# Designing a minibinder against a bacterial MaoC family dehydratase

Target sequence: MVPARQGPLPLLRGARGCRGQEARHRGLRRDGRAEPVSKVAGKTYPQVETRLEADHVRAFAEAIGADPQAGVPPTYAAVYALFSTAVQLYGDEDAAVDFQHLLHSEQEFSWTRHPEVGETVLARGRVEEDVERRNLRFLTYATSVDSGGEPLCSSRMVNVIRG

Starting binder: MSVRRRVLRLFIIFFALARVLRDEPLVRTAPDVTVKIRFLRDPFENDDGNFDFEFEVTRGGYTYRRYVTINLDELVRRR

A model of the two together, with the target as the first chain:
């Protein structure tokens, strides 16, 4: 049995379901190649509300070894600015994320301020990029977070998925 | 990979990220704080059953490495 990790693997998903429509569009092409793999590039998901509940924030702080009396740990952004919207992407059949071959390549968080206990924030996720290079899928997902109409945090992750 | 194993893998990654960010005290200061974390290798279960992470952390124009090991028994004990 030859291990698949020794060489580049073909991306199996490129053949599914796009030939009829894509063939017609390719007759009007901007370059000479078909790009059939993404149904979700540029897609924006519904807004998700998170209230930073005191007991949940405290439990989170205790779980990660932070001081539960010091307010909202900065890492709580993983809750309101990452997982809140990532479940929408990972549950989207059109995104077809293959967790078995997924690597979490990059994670970025940016704050203008940290939310406070009791505050309600609104998060919205968007697929910034979904491209294939050398049998790897690079899926970039960004979340913007607002409170009272003002931005306070954003996150960006890159998942690399082998076919 | 089962749904249970996929969920567990996500929790382990989340906990490793939380450990890296917890140890970055300047993250608590706003405004314009940005932290970028790059996974330098695929996290693997090592021979002892722990999960090893090698991160590159970029903040304020400076880039440095962090190594994190997550033990599943440690996660259970924190409950």
């Amino acid at each position: 049995m030859v291990p698949a990790r020794q060489g580049p693997l073909p991306l199996l998903r490129g053949a599914r379901g796009c030939r009829g429509q894509e063939a017609r569009h390719r007759g009007l092409r901007r370059d000479g190649r078909a790009e059939p793999v993404s149904k979700v590039a540029g897609k924006t998901y519904p807004q998700v509300e998170t209230r930073l509940e005191a007991d949940h924030v405290r439990a989170f702080a205790e779980a990660i070894g932070a001081d539960p009396q010091a307010g909202v740990p900065p890492t709580y952004a993983a809750v309101y600015a990452l997982f809140s919207t990532a479940v929408q992407l990972y549950g989207d059949e059109d995104a077809a994320v293959d967790f078995q071959h997924l690597l979490h390549s990059e994670q970025e968080f940016s704050w203008t301020r940290h939310p406070e206990v009791g505050e309600t924030v609104l998060a919205r996720g968007r697929v910034e990029e979904d491209v294939e290079r050398r049998n790897l899928r690079f899926l970039t997902y960004a979340t913007s977070v607002d409170s009272g109409g003002e931005p306070l945090c954003s996150s960006r992750m890159v998942n690399v998925i082998r076919g | 990979m089962s749904v249970r194993r996929r969920v567990l893998r996500l929790f382990i990654i989340f906990f490793a990220l939380a450990r890296v960010l917890r140890d970055e005290p300047l993250v608590r200061t706003a405004p314009d704080v940005t932290v970028k974390i790059r996974f330098l290798r695929d996290p693997f279960e090592n021979d002892d059953g722990n999960f090893d992470f090698e991160f590159e952390v970029t903040r304020g124009g400076y880039t440095y490495r962090r190594y994190v090991t997550i033990n599943l028994d440690e996660l259970v004990r924190r409950r």

All structures and binding outcomes described here were predicted by computer rather than measured.

## The binder's helices and the edge of the target's sheet

The first step was Leu10Met/Arg28Lys. Binder Leu10 grazed target Phe83 and Phe99, while Arg28 rested on target Pro74. Modeling suggested that the binder retained its affinity, and the starting design remained the baseline. Met10 packed against Phe83 and Lys28 still lay on Pro74, so these conservative replacements apparently filled much the same roles.

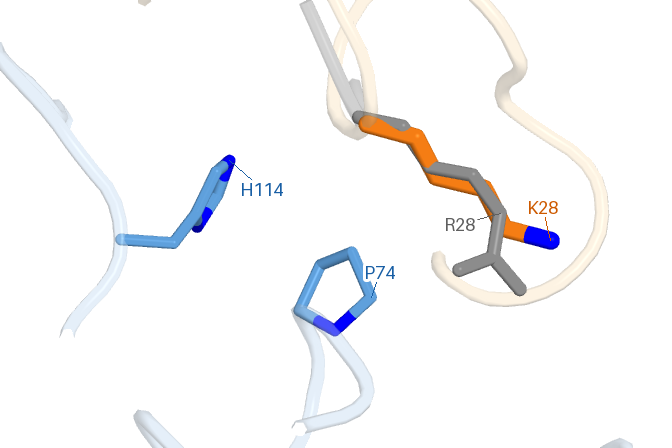
Arg28Lys near target Pro74 and His114, with the old side chain in gray, the new one in orange and target residues in blue. Throughout, dashed lines are the polar contacts of just the one model drawn; the text follows the consensus of the predictions, so the two can differ.

Phe14Leu/Asp32Asn altered both the first helix and the first strand. Binder Phe14 packed against target Phe60, Ala78 and Phe83, and Asp32 formed a backbone hydrogen bond with target Trp111. The variant was predicted to be a much stronger binder and became the baseline. Leu14 kept the ring's partners and added Val79, while Asn32 kept the backbone bond. Leucine may have fitted this hydrophobic patch better, or removing a charge may have helped, but neither mutation was tested alone.

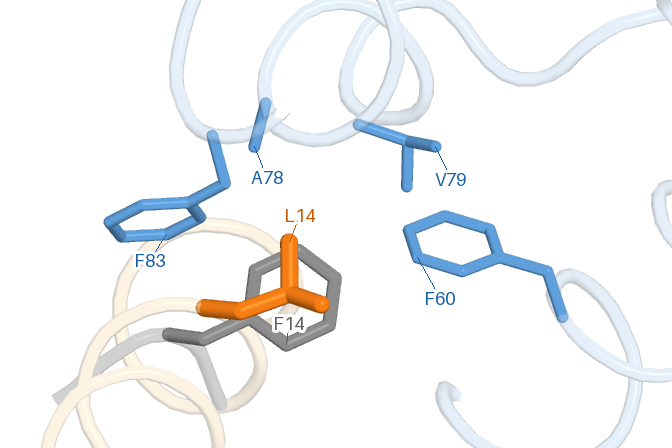
Phe14Leu among target Phe60, Ala78, Val79 and Phe83.

Met1His replaced the binder's N-terminal residue, which lay against target Phe99 and Gln100. It impaired predicted binding and was discarded. His1 found no steady contact, suggesting that the flexible, nonpolar methionine suited this surface better than a polar ring.

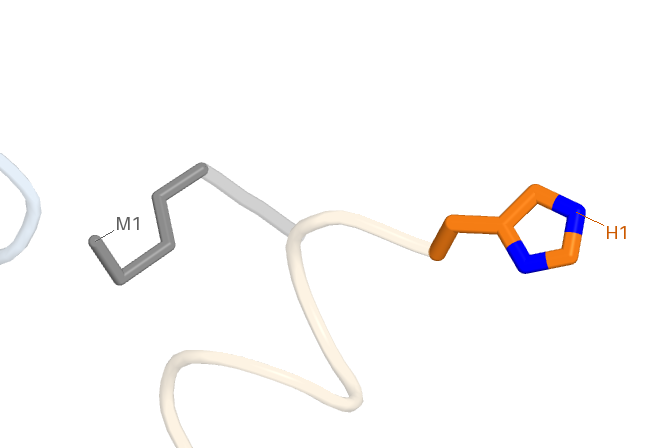
Met1His, with the old binder laid onto the new pose and no target residue close enough to draw.

In Leu17Ile/Phe39Leu, the outgoing Leu17 packed on target Gln107, while Phe39 covered target His104 and Ser105 and paired with the Ser105 backbone. The computed consequence was weakened binding, so the baseline stood. The binder shifted: Ile17 only brushed the target, and Leu39 kept the backbone bond while packing on Leu103 and Ser105. Branching near the backbone may have hindered packing at position 17, though either mutation could have been responsible.

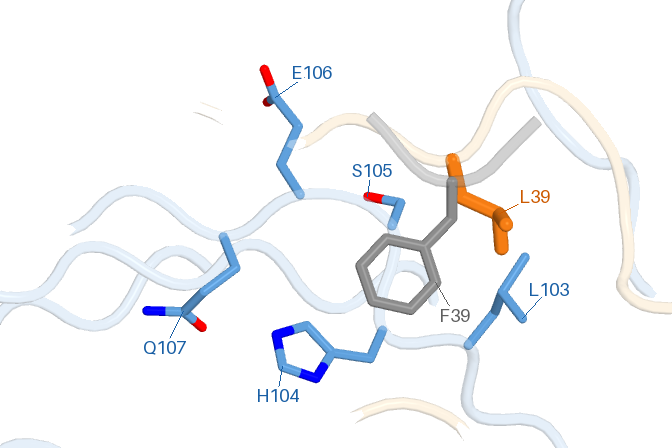
Phe39Leu beside the target strand from Leu103 to Gln107.

Phe39Asn changed that same ring over target His104 and Ser105, this time alone. Our model estimated that it boosted binding, and it was carried forward. Asn39 held on to Ser105 but left His104, and the binder shifted again. Binder Leu10, Phe11 and Ile13 gained contacts with target Leu102, Phe83 and Glu106, respectively, while Met1 and Arg6 left target Phe99. A small polar side chain may have let the first helix settle more favorably.

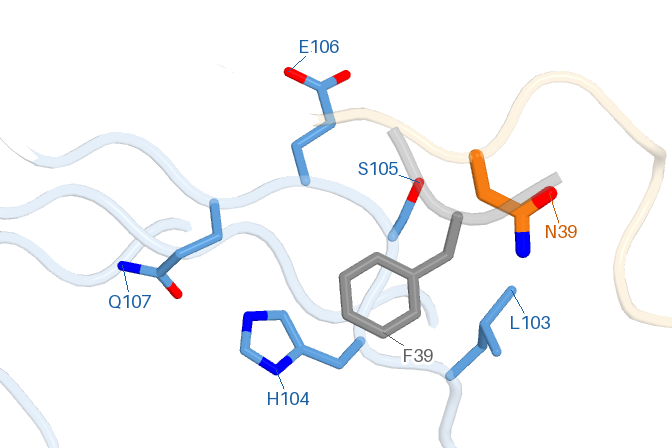
Phe39Asn beside the target strand from Leu103 to Gln107.

Ile13Ser shortened a helix side chain that packed on target His104 and Glu106. Modeling suggested that the binder lost affinity, and the mutation was dropped. Ser13 hydrogen-bonded to both the backbone and the side chain of His104, but these bonds probably could not repay the lost packing, since polar groups must shed water to pair.

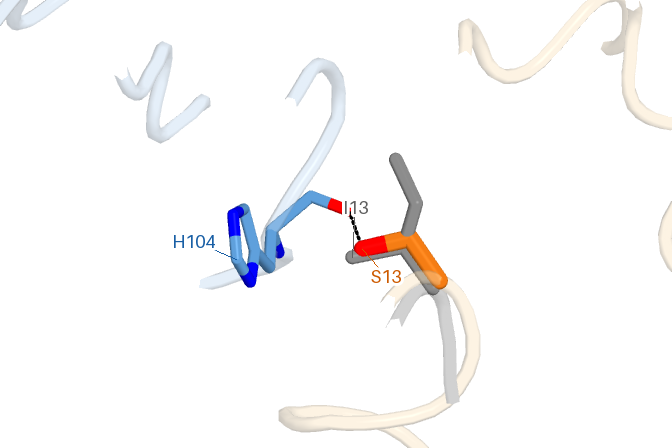
Ile13Ser near target His104, with the old binder laid onto the new pose.

Arg38Ile replaced a strand residue lying against target Glu106. This variant was predicted to bind far more weakly than the baseline and was rejected. Ile38 scarcely reached target Ser105 and no longer packed on Glu106. Arginine's length and positive charge probably suited the acidic neighbor, although no salt bridge had been modeled between them.

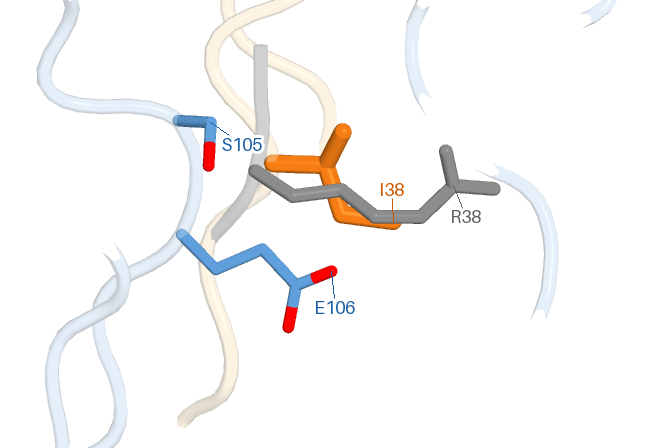
Arg38Ile near target Ser105 and Glu106.

## The loop around target Pro74 and the binder's periphery

Pro25Met/Arg28Ile changed the second helix. Pro25 had no steady target contact, whereas Arg28 now packed on target Ala70 and Pro74 and hydrogen-bonded to the backbone of Ala70 and Val72. The pair impaired predicted binding and was not kept. Both new side chains packed on Pro74, and Ile28 took over the contacts that binder Val27 had made with target Trp111 and His114. The arginine's hydrogen bonds were gone and Val27 lost its hold, so the cost may have come from rearranging this segment.

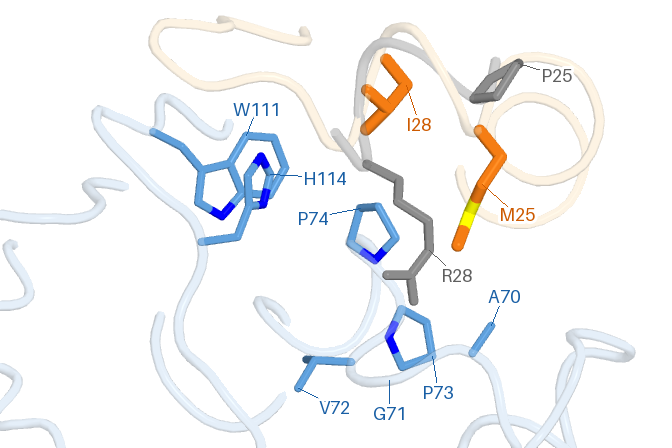
Pro25Met/Arg28Ile near target residues Ala70 to Pro74, Trp111 and His114.

Thr58Val/Arg79Val involved binder residues with no steady target contact. The computed result was preserved binding, and the baseline was unchanged. Neither valine engaged the target, as might be expected away from the interface.

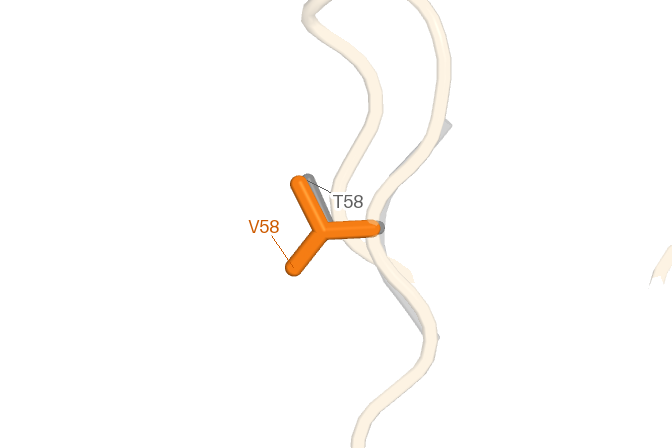
Thr58Val, with the old binder laid onto the new pose and no target residue close enough to draw.

## Helix packing along the target's surface

Leu10Lys/Val27Tyr replaced Leu10, which packed on target Leu102, and Val27, which packed on target Pro74 and Trp111 and made a backbone hydrogen bond to His114. Our model estimated essentially no change in binding, and the pair was set aside. Lys10 hydrogen-bonded to the target backbone at Phe99, Gln100, Leu102 and His104, but Tyr27 only skimmed Pro74 and His114. A gain at one site may have offset a loss at the other.

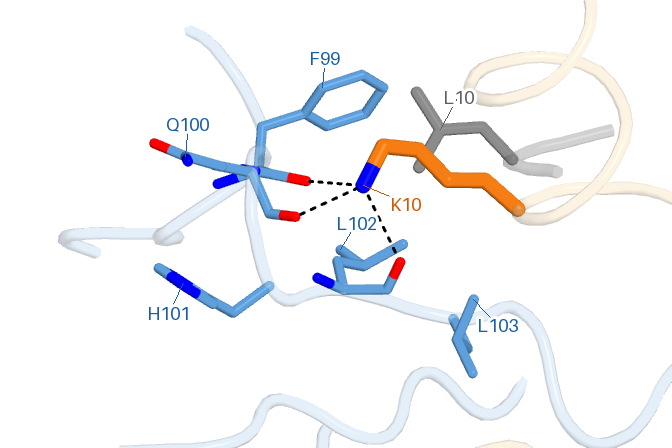
Leu10Lys beside target residues Phe99 to Leu103.

Leu21Ile altered a residue that by now only grazed target Pro74 and Thr75. Modeling suggested that affinity was retained, and the baseline kept its leucine. Ile21 packed on Pro74, but this modest contact was apparently too little to matter.

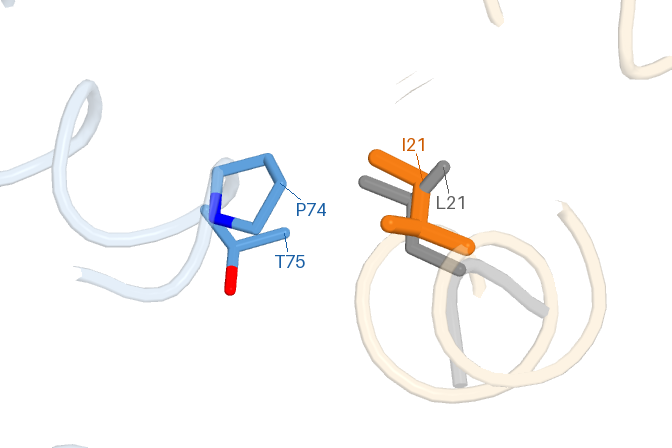
Leu21Ile near target Pro74 and Thr75.

In Ala18Ile/Gly61Leu, the outgoing Ala18 sat against target Ile64 and Thr75, while Gly61 had no steady contact. The variant was predicted to bind about as well as the baseline and was not adopted. Ile18 touched the same partners, and Leu61 stayed clear of the target. Position 18 seemed to have room for extra bulk without profiting from it.

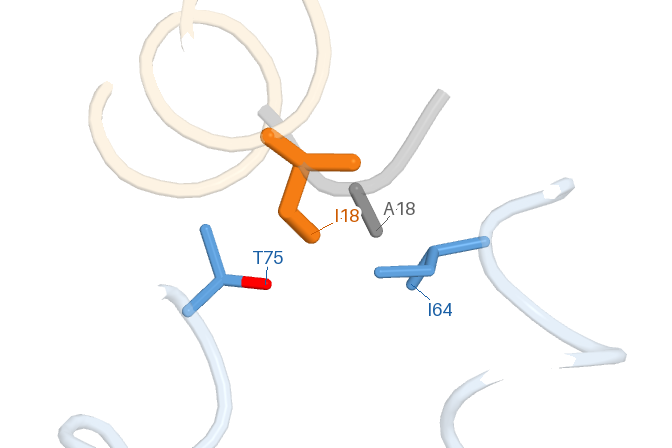
Ala18Ile against target Ile64 and Thr75.

## The flanking loops and the paired strand

Phe44Leu changed a binder loop residue that packed on target His101, Leu136, Val160 and Arg162. It left predicted binding about where it was and was not retained. Leu44 kept only Leu136 and Arg162, but binder Pro43 reached target Val160 and binder Asn46 hydrogen-bonded to Arg162. These neighbors may have compensated for the smaller side chain.

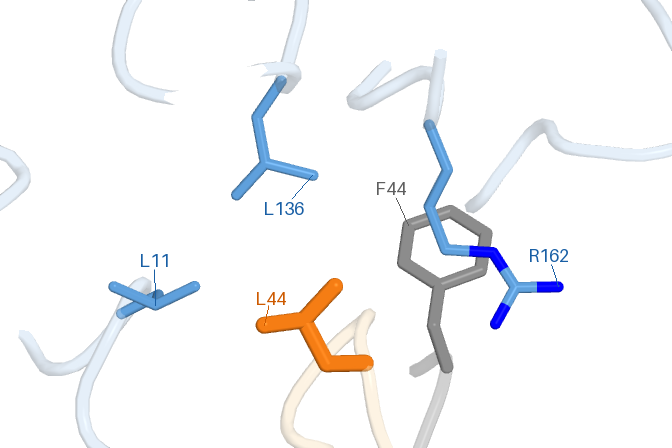
Phe44Leu near target Leu11, Leu136 and Arg162, with the old binder laid onto the new pose.

Arg28Asn/Thr34Gln replaced the arginine bonded to the backbone of target Ala70 and Val72, together with a threonine that packed on target Glu108 and Ser110 and hydrogen-bonded to the latter. The computed consequence was preserved binding, so the baseline stayed. Asn28 kept only the packing on Pro74, while Gln34 added a hydrogen bond to Glu108. Either the arginine's bonds were dispensable or the glutamine made up for them.

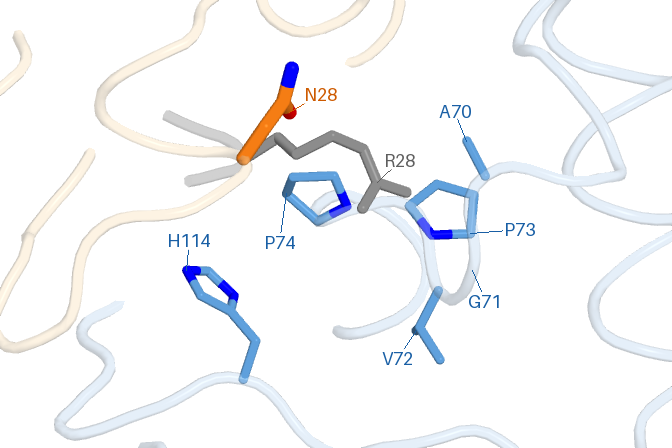
Arg28Asn beside target residues Ala70 to Pro74 and His114.

## Side chains around target His104

Leu14Ile exchanged isomers at a position that now packed on target Phe83 and His104. Our model estimated that binding was little changed, and leucine was kept. Ile14 traded Phe83 for Ala78 while staying on His104, suggesting that either aliphatic shape could fill the site.

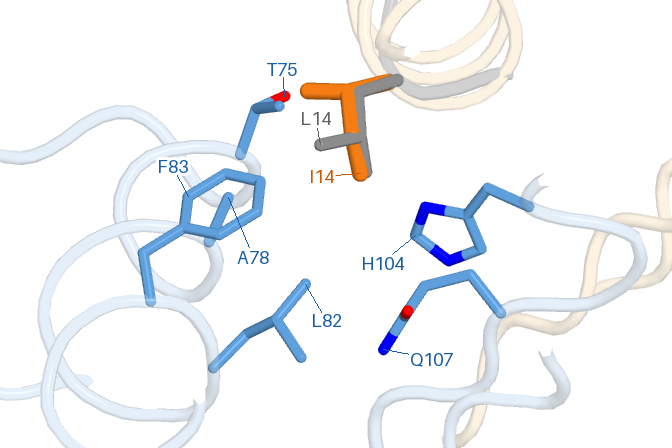
Leu14Ile among target Thr75, Ala78, Leu82, Phe83, His104 and Gln107.

Ile37Tyr enlarged a strand residue that packed on target Gln107 and paired with its backbone. Modeling suggested a large loss of affinity, and the mutation was rejected. Tyr37 kept those contacts and added a hydrogen bond to target His104, but binder Leu10, Ile13 and Asn32 lost contacts with target Leu102, Glu106 and Thr112, respectively. The bulky ring probably disturbed the fit of the surrounding helix and strand.

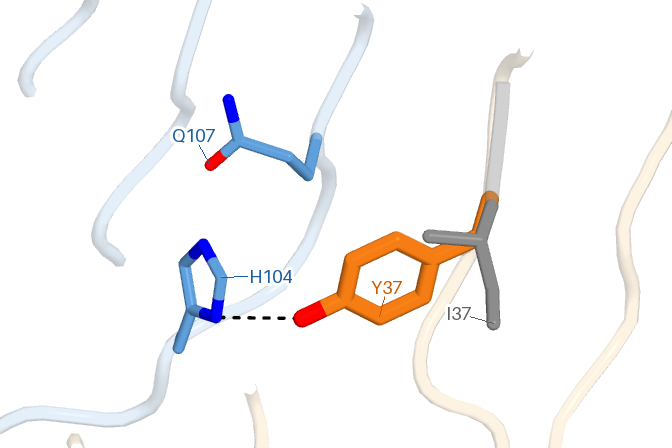
Ile37Tyr near target His104 and Gln107.

## What this target wants from a binder

The best design carried Phe14Leu/Asp32Asn/Phe39Asn. It was predicted to bind far better than the starting design, through a confidently modeled interface.

Its sequence: MSVRRRVLRLFIILFALARVLRDEPLVRTAPNVTVKIRNLRDPFENDDGNFDFEFEVTRGGYTYRRYVTINLDELVRRR

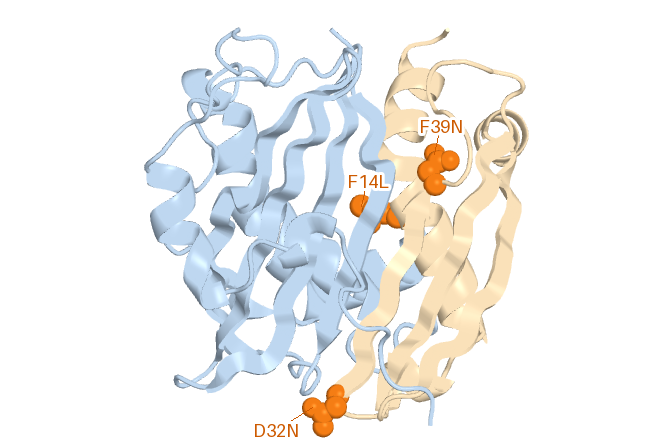
The whole final complex, with the target in pale blue, the binder in pale orange and the side chains that differ from the start as orange spheres.

The predictions favored a binder that extended the target's sheet, with residues 32 to 39 pairing through the backbone along target Ser105 to Thr112. On this strand they preferred a compact hydrophobic residue at 37, a long, positively charged one at 38 beside target Glu106, and asparagine over phenylalanine at 39.

The first helix supplied nonpolar packing. The predictions favored isoleucine over serine at 13, against target His104 and Glu106, and accepted leucine or isoleucine at 14, near target Phe83 and His104. Binder Leu17 and Ala18 extended this face toward target Phe109, Thr75 and Ile64. On the flanks, binder Val27 and Arg28 covered target Pro74, and a hydrophobic residue at 44, either phenylalanine or leucine, met target Leu136 and Arg162. Positions 10, 18 and 21 tolerated the replacements tried, without predicted gain.

Above all, the predictions argued against a bulky aromatic at 37 and a short hydrophobic residue at 38. New hydrogen bonds to target His104 did not rescue variants that gave up packing to make them.